Refining a nanobody against UPF0225 protein XC_4246

The starting design is a 116-residue nanobody with no reliably predicted way of sitting on its target, the UPF0225 protein XC_4246 from Xanthomonas campestris pv. campestris. All structures here, and the effects of every replacement, are computed rather than measured.

Target sequence: MSPSTPTDPCPCGRAAGYAQCCGQYHAGAAAPDAETLMRARYSAYVRRNVDYLLASWHPSTRPAELALDEGGRTTWLGLNVQRAIATGADTAEVVFLARYRIGGGSAVRMTEHSRFVREDGHWYYLDAR

Starting design: QLQLVESGGGLVQAGGSMRLSCAASGSVSNYGYGWHRQAPGKQRELVAAIFGDATSPDDSVKGRFTISRDNTKNTVYLQMNSLKVEDTAVYYCARSYEFGLAWNYWGQGTQVTVSS

Backbone model:
Amino acid sequence: MSPSTPTDPCPCGRAAGYAQCCGQYHAGAAAPDAETLMRARYSAYVRRNVDYLLASWHPSTRPAELALDEGGRTTWLGLNVQRAIATGADTAEVVFLARYRIGGGSAVRMTEHSRFVREDGHWYYLDAR
Amino acid sequence: QLQLVESGGGLVQAGGSMRLSCAASGSVSNYGYGWHRQAPGKQRELVAAIFGDATSPDDSVKGRFTISRDNTKNTVYLQMNSLKVEDTAVYYCARSYEFGLAWNYWGQGTQVTVSS
Repeated sequence: MSPSTPTDPCPCGRAAGYAQCCGQYHAGAAAPDAETLMRARYSAYVRRNVDYLLASWHPSTRPAELALDEGGRTTWLGLNVQRAIATGADTAEVVFLARYRIGGGSAVRMTEHSRFVREDGHWYYLDAR
Repeated sequence: QLQLVESGGGLVQAGGSMRLSCAASGSVSNYGYGWHRQAPGKQRELVAAIFGDATSPDDSVKGRFTISRDNTKNTVYLQMNSLKVEDTAVYYCARSYEFGLAWNYWGQGTQVTVSS
């Protein structure tokens, strides 16, 4: 087994290393569509990048602070994007399934139908339906 | 705007049972909900979460506490059995929008006091 073969794979599940995938958006590049933003936000949860999560949250719905799971007890098991739907020129929705485990608990399947808006060339997470 | 209102707290003797309710101003289906607690001088901690049909109790309450929801009443419940003095805390209901662990809507809390 070659220890140099794996790059830091992107948590979002696209076939790329983190730096060439969601890492570019965490570093400041604008996500080109809502699905890409949702994948970048999933990767930010995996990497506990609170700053990116808050910055990519629409100001009208952004929490004043974000409480992620403490102690890093979450094991992320995967993301499956089920649908990406344009609902207008600057609005979109993404339906996805995330799987994870907290501590030694059972795997959790979380389905969410998220809404996104684009303002000034930037996509933002708005809320869930 | 979503509002979450907890009720059902109060004083209970150790070994007793209590059921907390979290009434939501909108539908509780299709979201993650969690009960959290904060004892005096301690950090707020997740007690139990529900996502779809899956539940995730914290190890400290597994077997004693059960989270559930009633979509027709827009209500999430926490059934607490075999209560211990260390379960004394303010209990908060919260909803997640994203991935079940980003708690961004909170109720005002309900006090649970377990006496020996």

Residues are numbered sequentially along each chain, not by an antibody scheme.

1. Does N30S, in CDR1, leave binding unchanged? Yes, predicted binding stays about the same. The binder trades one small polar side chain for another, and its new Ser30 finds no lasting partner on the target. The starting design is kept.

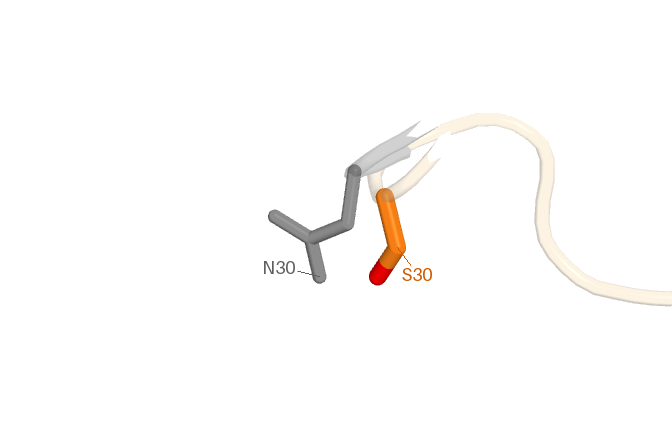
N30S, with the old binder laid onto the new pose, the old side chain gray and the new one orange; target residues, blue in close-ups, are too distant to be drawn here. Throughout, dashed lines are the polar contacts of just the one model drawn; the text follows the consensus of the predictions, so the two can differ.

2. If the binder carried G32A, S56A and N104S, one in each CDR, would its binding get stronger? No, it is expected to stay about the same. Neither version settles convincingly on the target, so there are no contacts to compare, and the starting design stays.

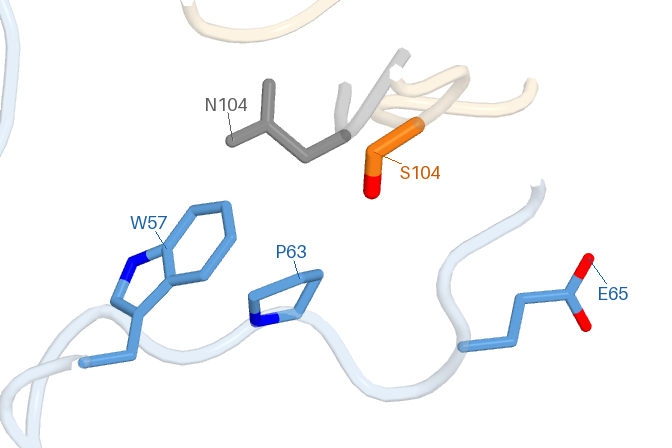
N104S beside target Trp57, Pro63 and Glu65.

3. How would you describe the impact of D58E in CDR2 with Y97K and E98K in CDR3? Negligible, according to the prediction. The lysines make CDR3 more positive, but the binder's placement remains uncertain, and the mutant is set aside.

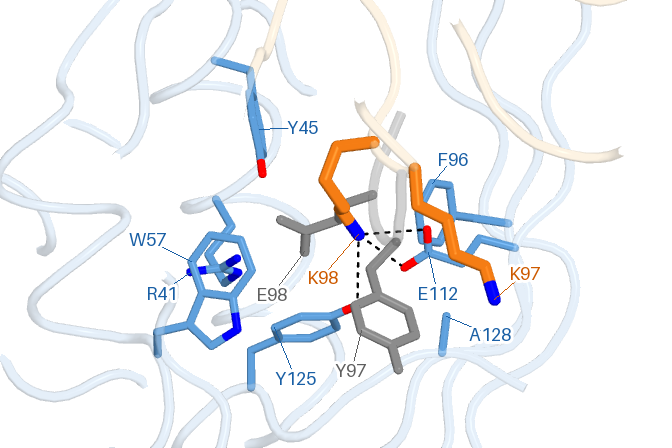
E98K and Y97K among target residues including Arg41, Tyr45, Trp57 and Tyr125.

4. What is the effect on affinity of N30S, P57Y and G100V together? Predicted affinity increases slightly, and a definite pose emerges. In CDR3, the binder's Val100 rests against Tyr100 and Met110 on the target's strands, offering a hydrophobic surface that glycine lacks. Binder Tyr57 only grazes target Ile102 and Gly105, as binder Ser30 does target Arg129. The valine is thus a plausible contributor, though it is not tested alone. All three replacements are carried forward.

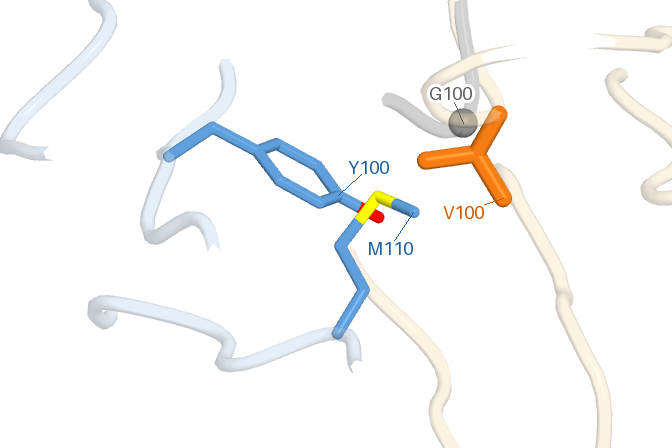
G100V beside target Tyr100 and Met110.

5. Suppose you need a binder at least as good as the best design so far. Does a mutant with S30G, V100G and W103Y clear that bar? No, in the prediction it probably falls short, and its pose becomes uncertain. Glycine removes the binder's valine from target Tyr100 and Met110, which may be the reason. However, binder Trp103, whose backbone hydrogen-bonds to that of target Ala67, changes too. None of these replacements is kept.

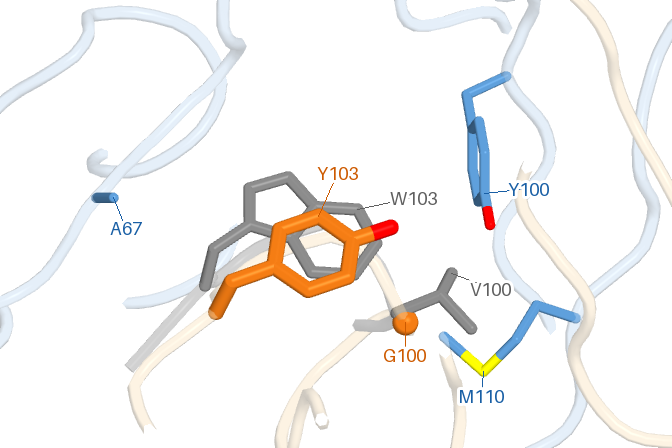
W103Y and V100G with target Ala67, Tyr100 and Met110.

6. Does L101V, in CDR3, leave binding unchanged? Yes, modelled binding is much the same. Like the leucine, valine lies against target Thr74, Trp76 and Tyr100, and it adds contact with target Ile102 and a backbone hydrogen bond with Asp69. Elsewhere, CDR1 gains hydrogen bonds to the target's C-terminus, while binder Asp58 loses its salt bridge to target Arg73. Gains and losses may cancel, and the leucine stays.

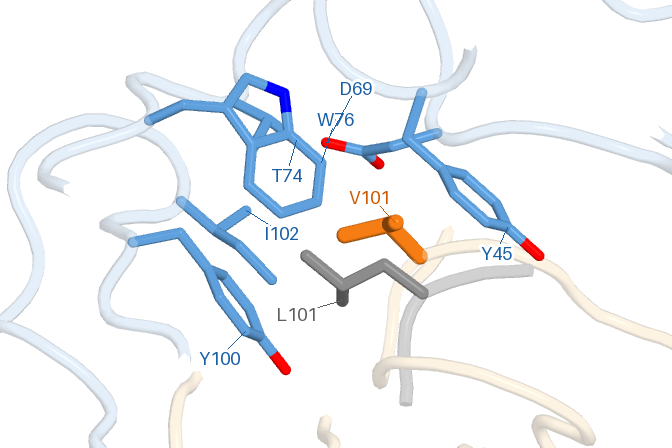
L101V among target Tyr45, Asp69, Thr74, Trp76, Tyr100 and Ile102.

7. Would binding get stronger with S56A, L101G and A102G? Yes, it is predicted to get far stronger. In CDR2, Ala56 gives up the serine's hydrogen bond to target Tyr100 but still nestles against target Tyr100, Ile102 and Val108, a hydrophobic patch suited to a methyl group. In CDR3, Gly101 exchanges the leucine's packing for a backbone hydrogen bond with target Asp69. Binder Gly102 only skims target Tyr45, where alanine packed, and the loop from Leu66 to Leu68. The glycines may let CDR3 lie closer along that loop, although the credit cannot be divided. All three are carried forward.

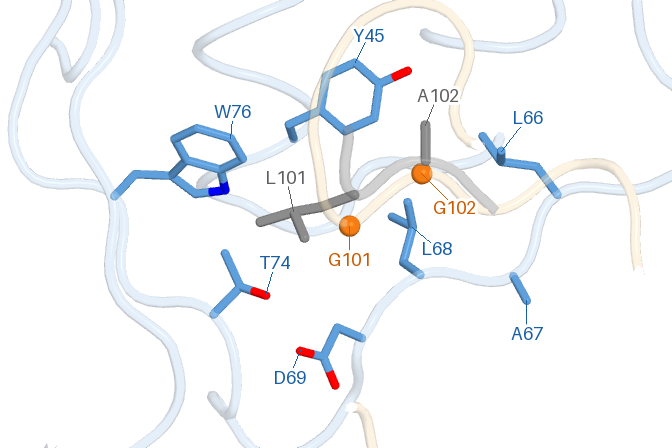
L101G and A102G with target Tyr45, Leu66 to Asp69, Thr74 and Trp76.

8. How would you describe the impact of A49M, in CDR2? Strongly negative, by the prediction. The binder's Ala49 hardly reaches target Tyr100 and Ile102, whereas methionine presses against target Tyr100 and Met110. New contacts appear elsewhere, but binder Phe99 loses its contact with Met110. The longer side chain may crowd a space that CDR3 needs, so added contact need not mean a better fit. Alanine stays.

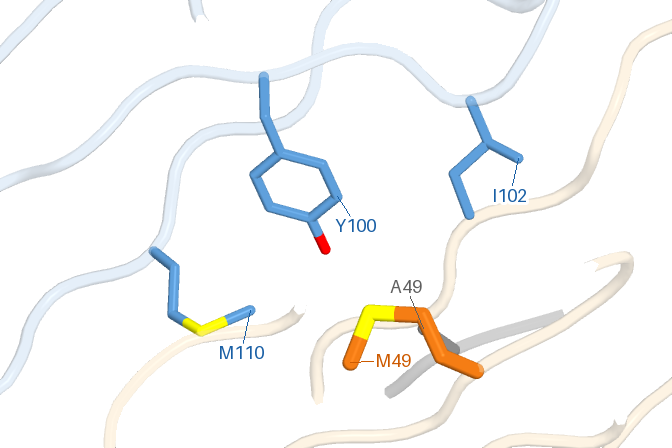
A49M beside target Tyr100, Ile102 and Met110.

9. What do V28I, G32A and Y33I, all in CDR1, do to affinity? Computed affinity decreases. None of these positions holds a steady contact with the target before or after, so direct contacts do not explain the result. Among other shifts, binder Asn104 leaves target Pro63 and binder Trp106 leaves target Ala67, which suggests an indirect effect on how the nanobody sits. The mutant is dropped.

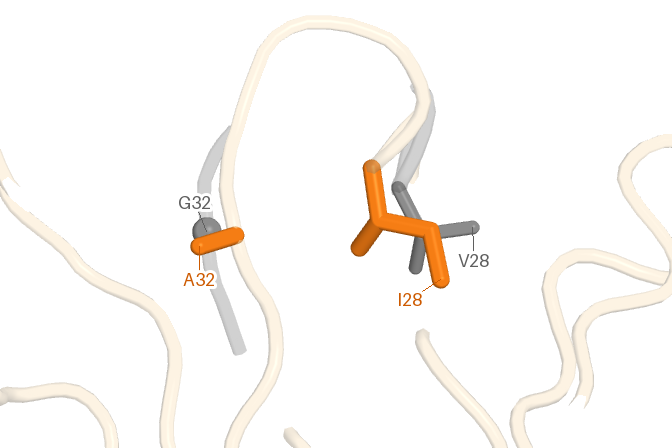
V28I and G32A, with no target residue near enough to be drawn.

10. Is a mutant with A54G, G101S and N104S at least as good as the best design so far? Yes, it is predicted to match it. Binder Ser101 keeps the backbone bond with target Asp69, and its side chain meets target Tyr45 and hydrogen-bonds to Trp76. Binder Ser104 trades the asparagine's packing against target Pro63 for a hydrogen bond to the backbone of Glu65. Perhaps offsetting this, binder Gly54 loses a light touch on target Val108 and Arg109, and binder Phe99 leaves target Met110. The replacements are not adopted.

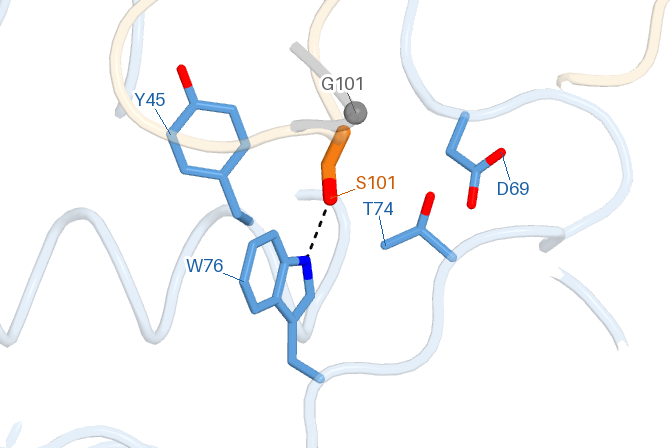
G101S with target Tyr45, Asp69, Thr74 and Trp76.

11. Do F51G and D53G, in CDR2, leave binding unchanged? No, predicted binding goes up. The binder loses the packing of Phe51 against target Met110 and Glu112, and its position 53 has no steady partner either way. Between them, however, binder Gly52 gains a backbone hydrogen bond with target Thr111. A slimmer, more flexible CDR2 seems able to reach this strand's backbone. Both replacements are carried forward.

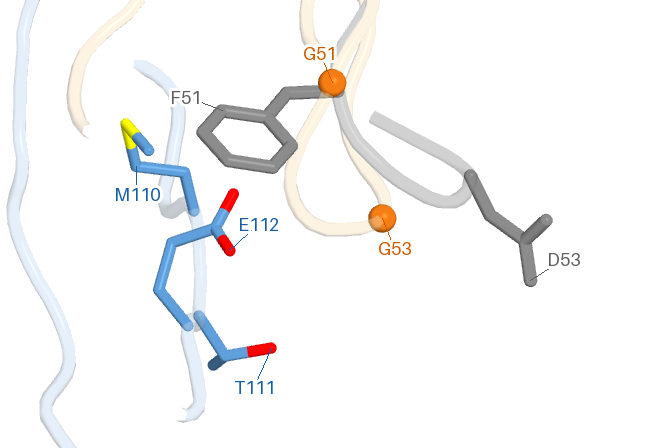
F51G and D53G beside target Met110, Thr111 and Glu112.

12. If CDR3 carried G101Y, G102Y and N104Y, would binding get stronger? No, it is expected to weaken greatly, and no trustworthy pose remains. Beforehand, binder Gly101 bonds to the backbone of target Asp69, binder Gly102 skims target Tyr45 and Leu66 to Leu68, and binder Asn104 leans on target Pro63. This close approach probably has no room for three aromatic rings. The mutant is discarded.

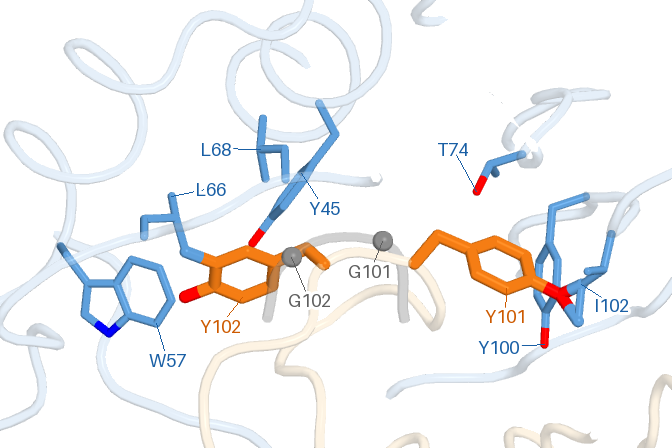
G101Y and G102Y among target residues including Tyr45, Leu66, Leu68 and Thr74.

13. How would you describe the impact of G32A alone? Probably negative, as modelled. Neither residue at this CDR1 position steadily touches the target, and the contacts gained elsewhere, such as binder Tyr31 with target Ala128, do not explain a decline. Glycine may permit a loop shape that alanine disfavors, and it stays.

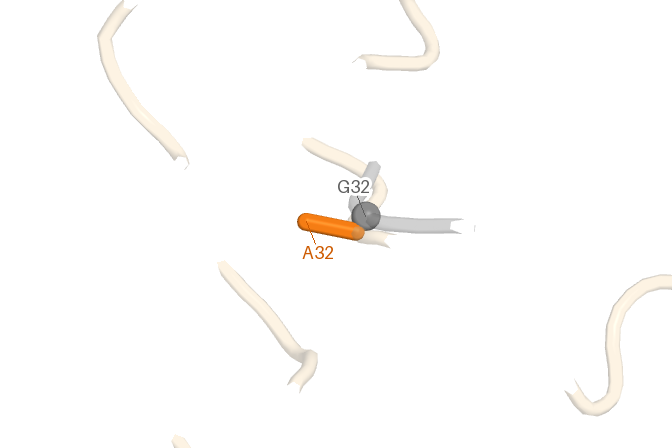
G32A, with no target residue close enough to appear.

14. What effect do G102A and W103Y, in CDR3, have on affinity? Predicted affinity decreases. Binder Tyr103 preserves the backbone bond with target Ala67, and binder Ala102 now presses against target Tyr45 and Leu66. Meanwhile, binder Phe99 loses its packing with target Tyr42, Tyr45 and Trp76. The added methyl may lever CDR3 away from these aromatic residues, though losing the tryptophan could also matter. Neither replacement is kept.

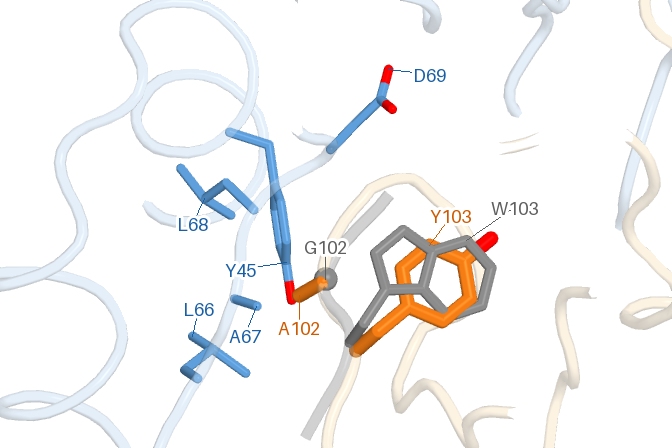
G102A and W103Y with target Tyr45 and Leu66 to Asp69.

15. Does a mutant with A54G, G102S and N104S clear the bar set by the best design so far? No, its predicted binding falls short. Binder Ser102 hydrogen-bonds to target Tyr45 and lies against it and Leu66, while binder Ser104 stays on target Pro63. Binder Gly54 gives up the alanine's packing with target Val108. That loss may contribute, as may a side chain at binder position 102, where even a new hydrogen bond might not repay the crowding. The mutant is set aside.

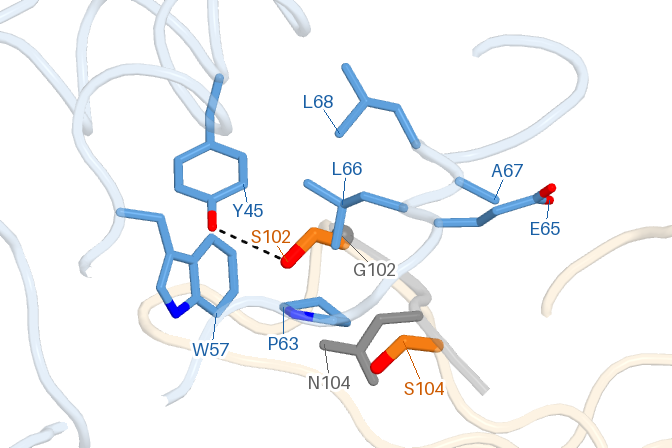
G102S and N104S with target Tyr45, Trp57, Pro63 and Glu65 to Leu68.

16. Does N104S alone leave binding unchanged? No, predicted binding goes up. The binder's Asn104 rests on target Pro63, whereas the shorter serine hydrogen-bonds to the backbone of target Glu65. Further away, binder Asp58 gains contact with target Ile102, and binder Asp59 gains a salt bridge to target Arg73 and a hydrogen bond to the backbone of Gly104. Serine appears to let the whole nanobody settle better. In earlier mutants, accompanying replacements or a different background may have hidden its benefit. It is kept.

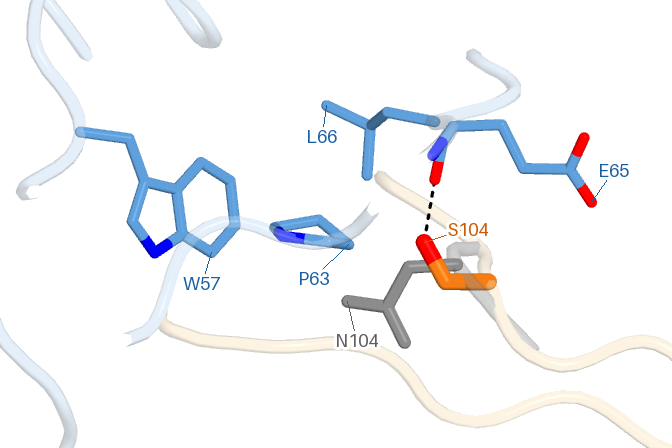
N104S beside target Trp57, Pro63, Glu65 and Leu66.

This last mutant is the best design overall, predicted to bind far better than the start and with a confidently modelled interface. It carries N30S, F51G, D53G, S56A, P57Y, G100V, L101G, A102G and N104S.

Final design: QLQLVESGGGLVQAGGSMRLSCAASGSVSSYGYGWHRQAPGKQRELVAAIGGGATAYDDSVKGRFTISRDNTKNTVYLQMNSLKVEDTAVYYCARSYEFVGGWSYWGQGTQVTVSS

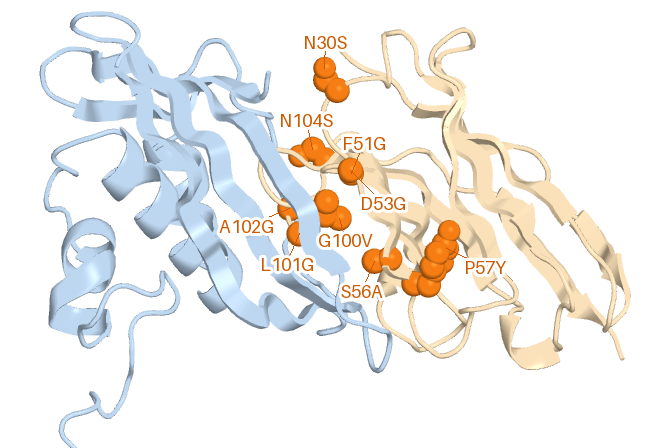
The whole final complex, with the target pale blue, the binder pale orange and the side chains that differ from the start as orange spheres.

Against this target, the predictions favor a CDR3 that begins with large side chains and continues with very small ones. Binder Phe99 sits among target Met38, Tyr42, Tyr45, Trp76, Leu79, Phe96 and Ala98. Beside it, binder Tyr97 covers target Trp57, Pro63 and Leu66, binder Glu98 forms a salt bridge with target Arg41, and binder Val100 meets target Tyr100. Glycine is favored at binder position 102 and suits 101, where serine also seems tolerated. The binder's Trp103 and Ser104 then hydrogen-bond to the target's loop backbone at Ala67 and Glu65.

In CDR2, the predictions favor glycines at 51 to 53 near target Thr111, and alanines at 54 and 56 against the hydrophobic patch around target Val108. Complementary charges complete the modelled interface, with binder Asp58 and Asp59 facing target Arg73 and binder Arg44 facing target Glu70. The predictions argue against a long side chain at binder position 49 and, less firmly, against alanine at 32. Judging from combined replacements only, they also disfavor filling positions 101, 102 and 104 with aromatic rings, or adding even a small side chain at 102.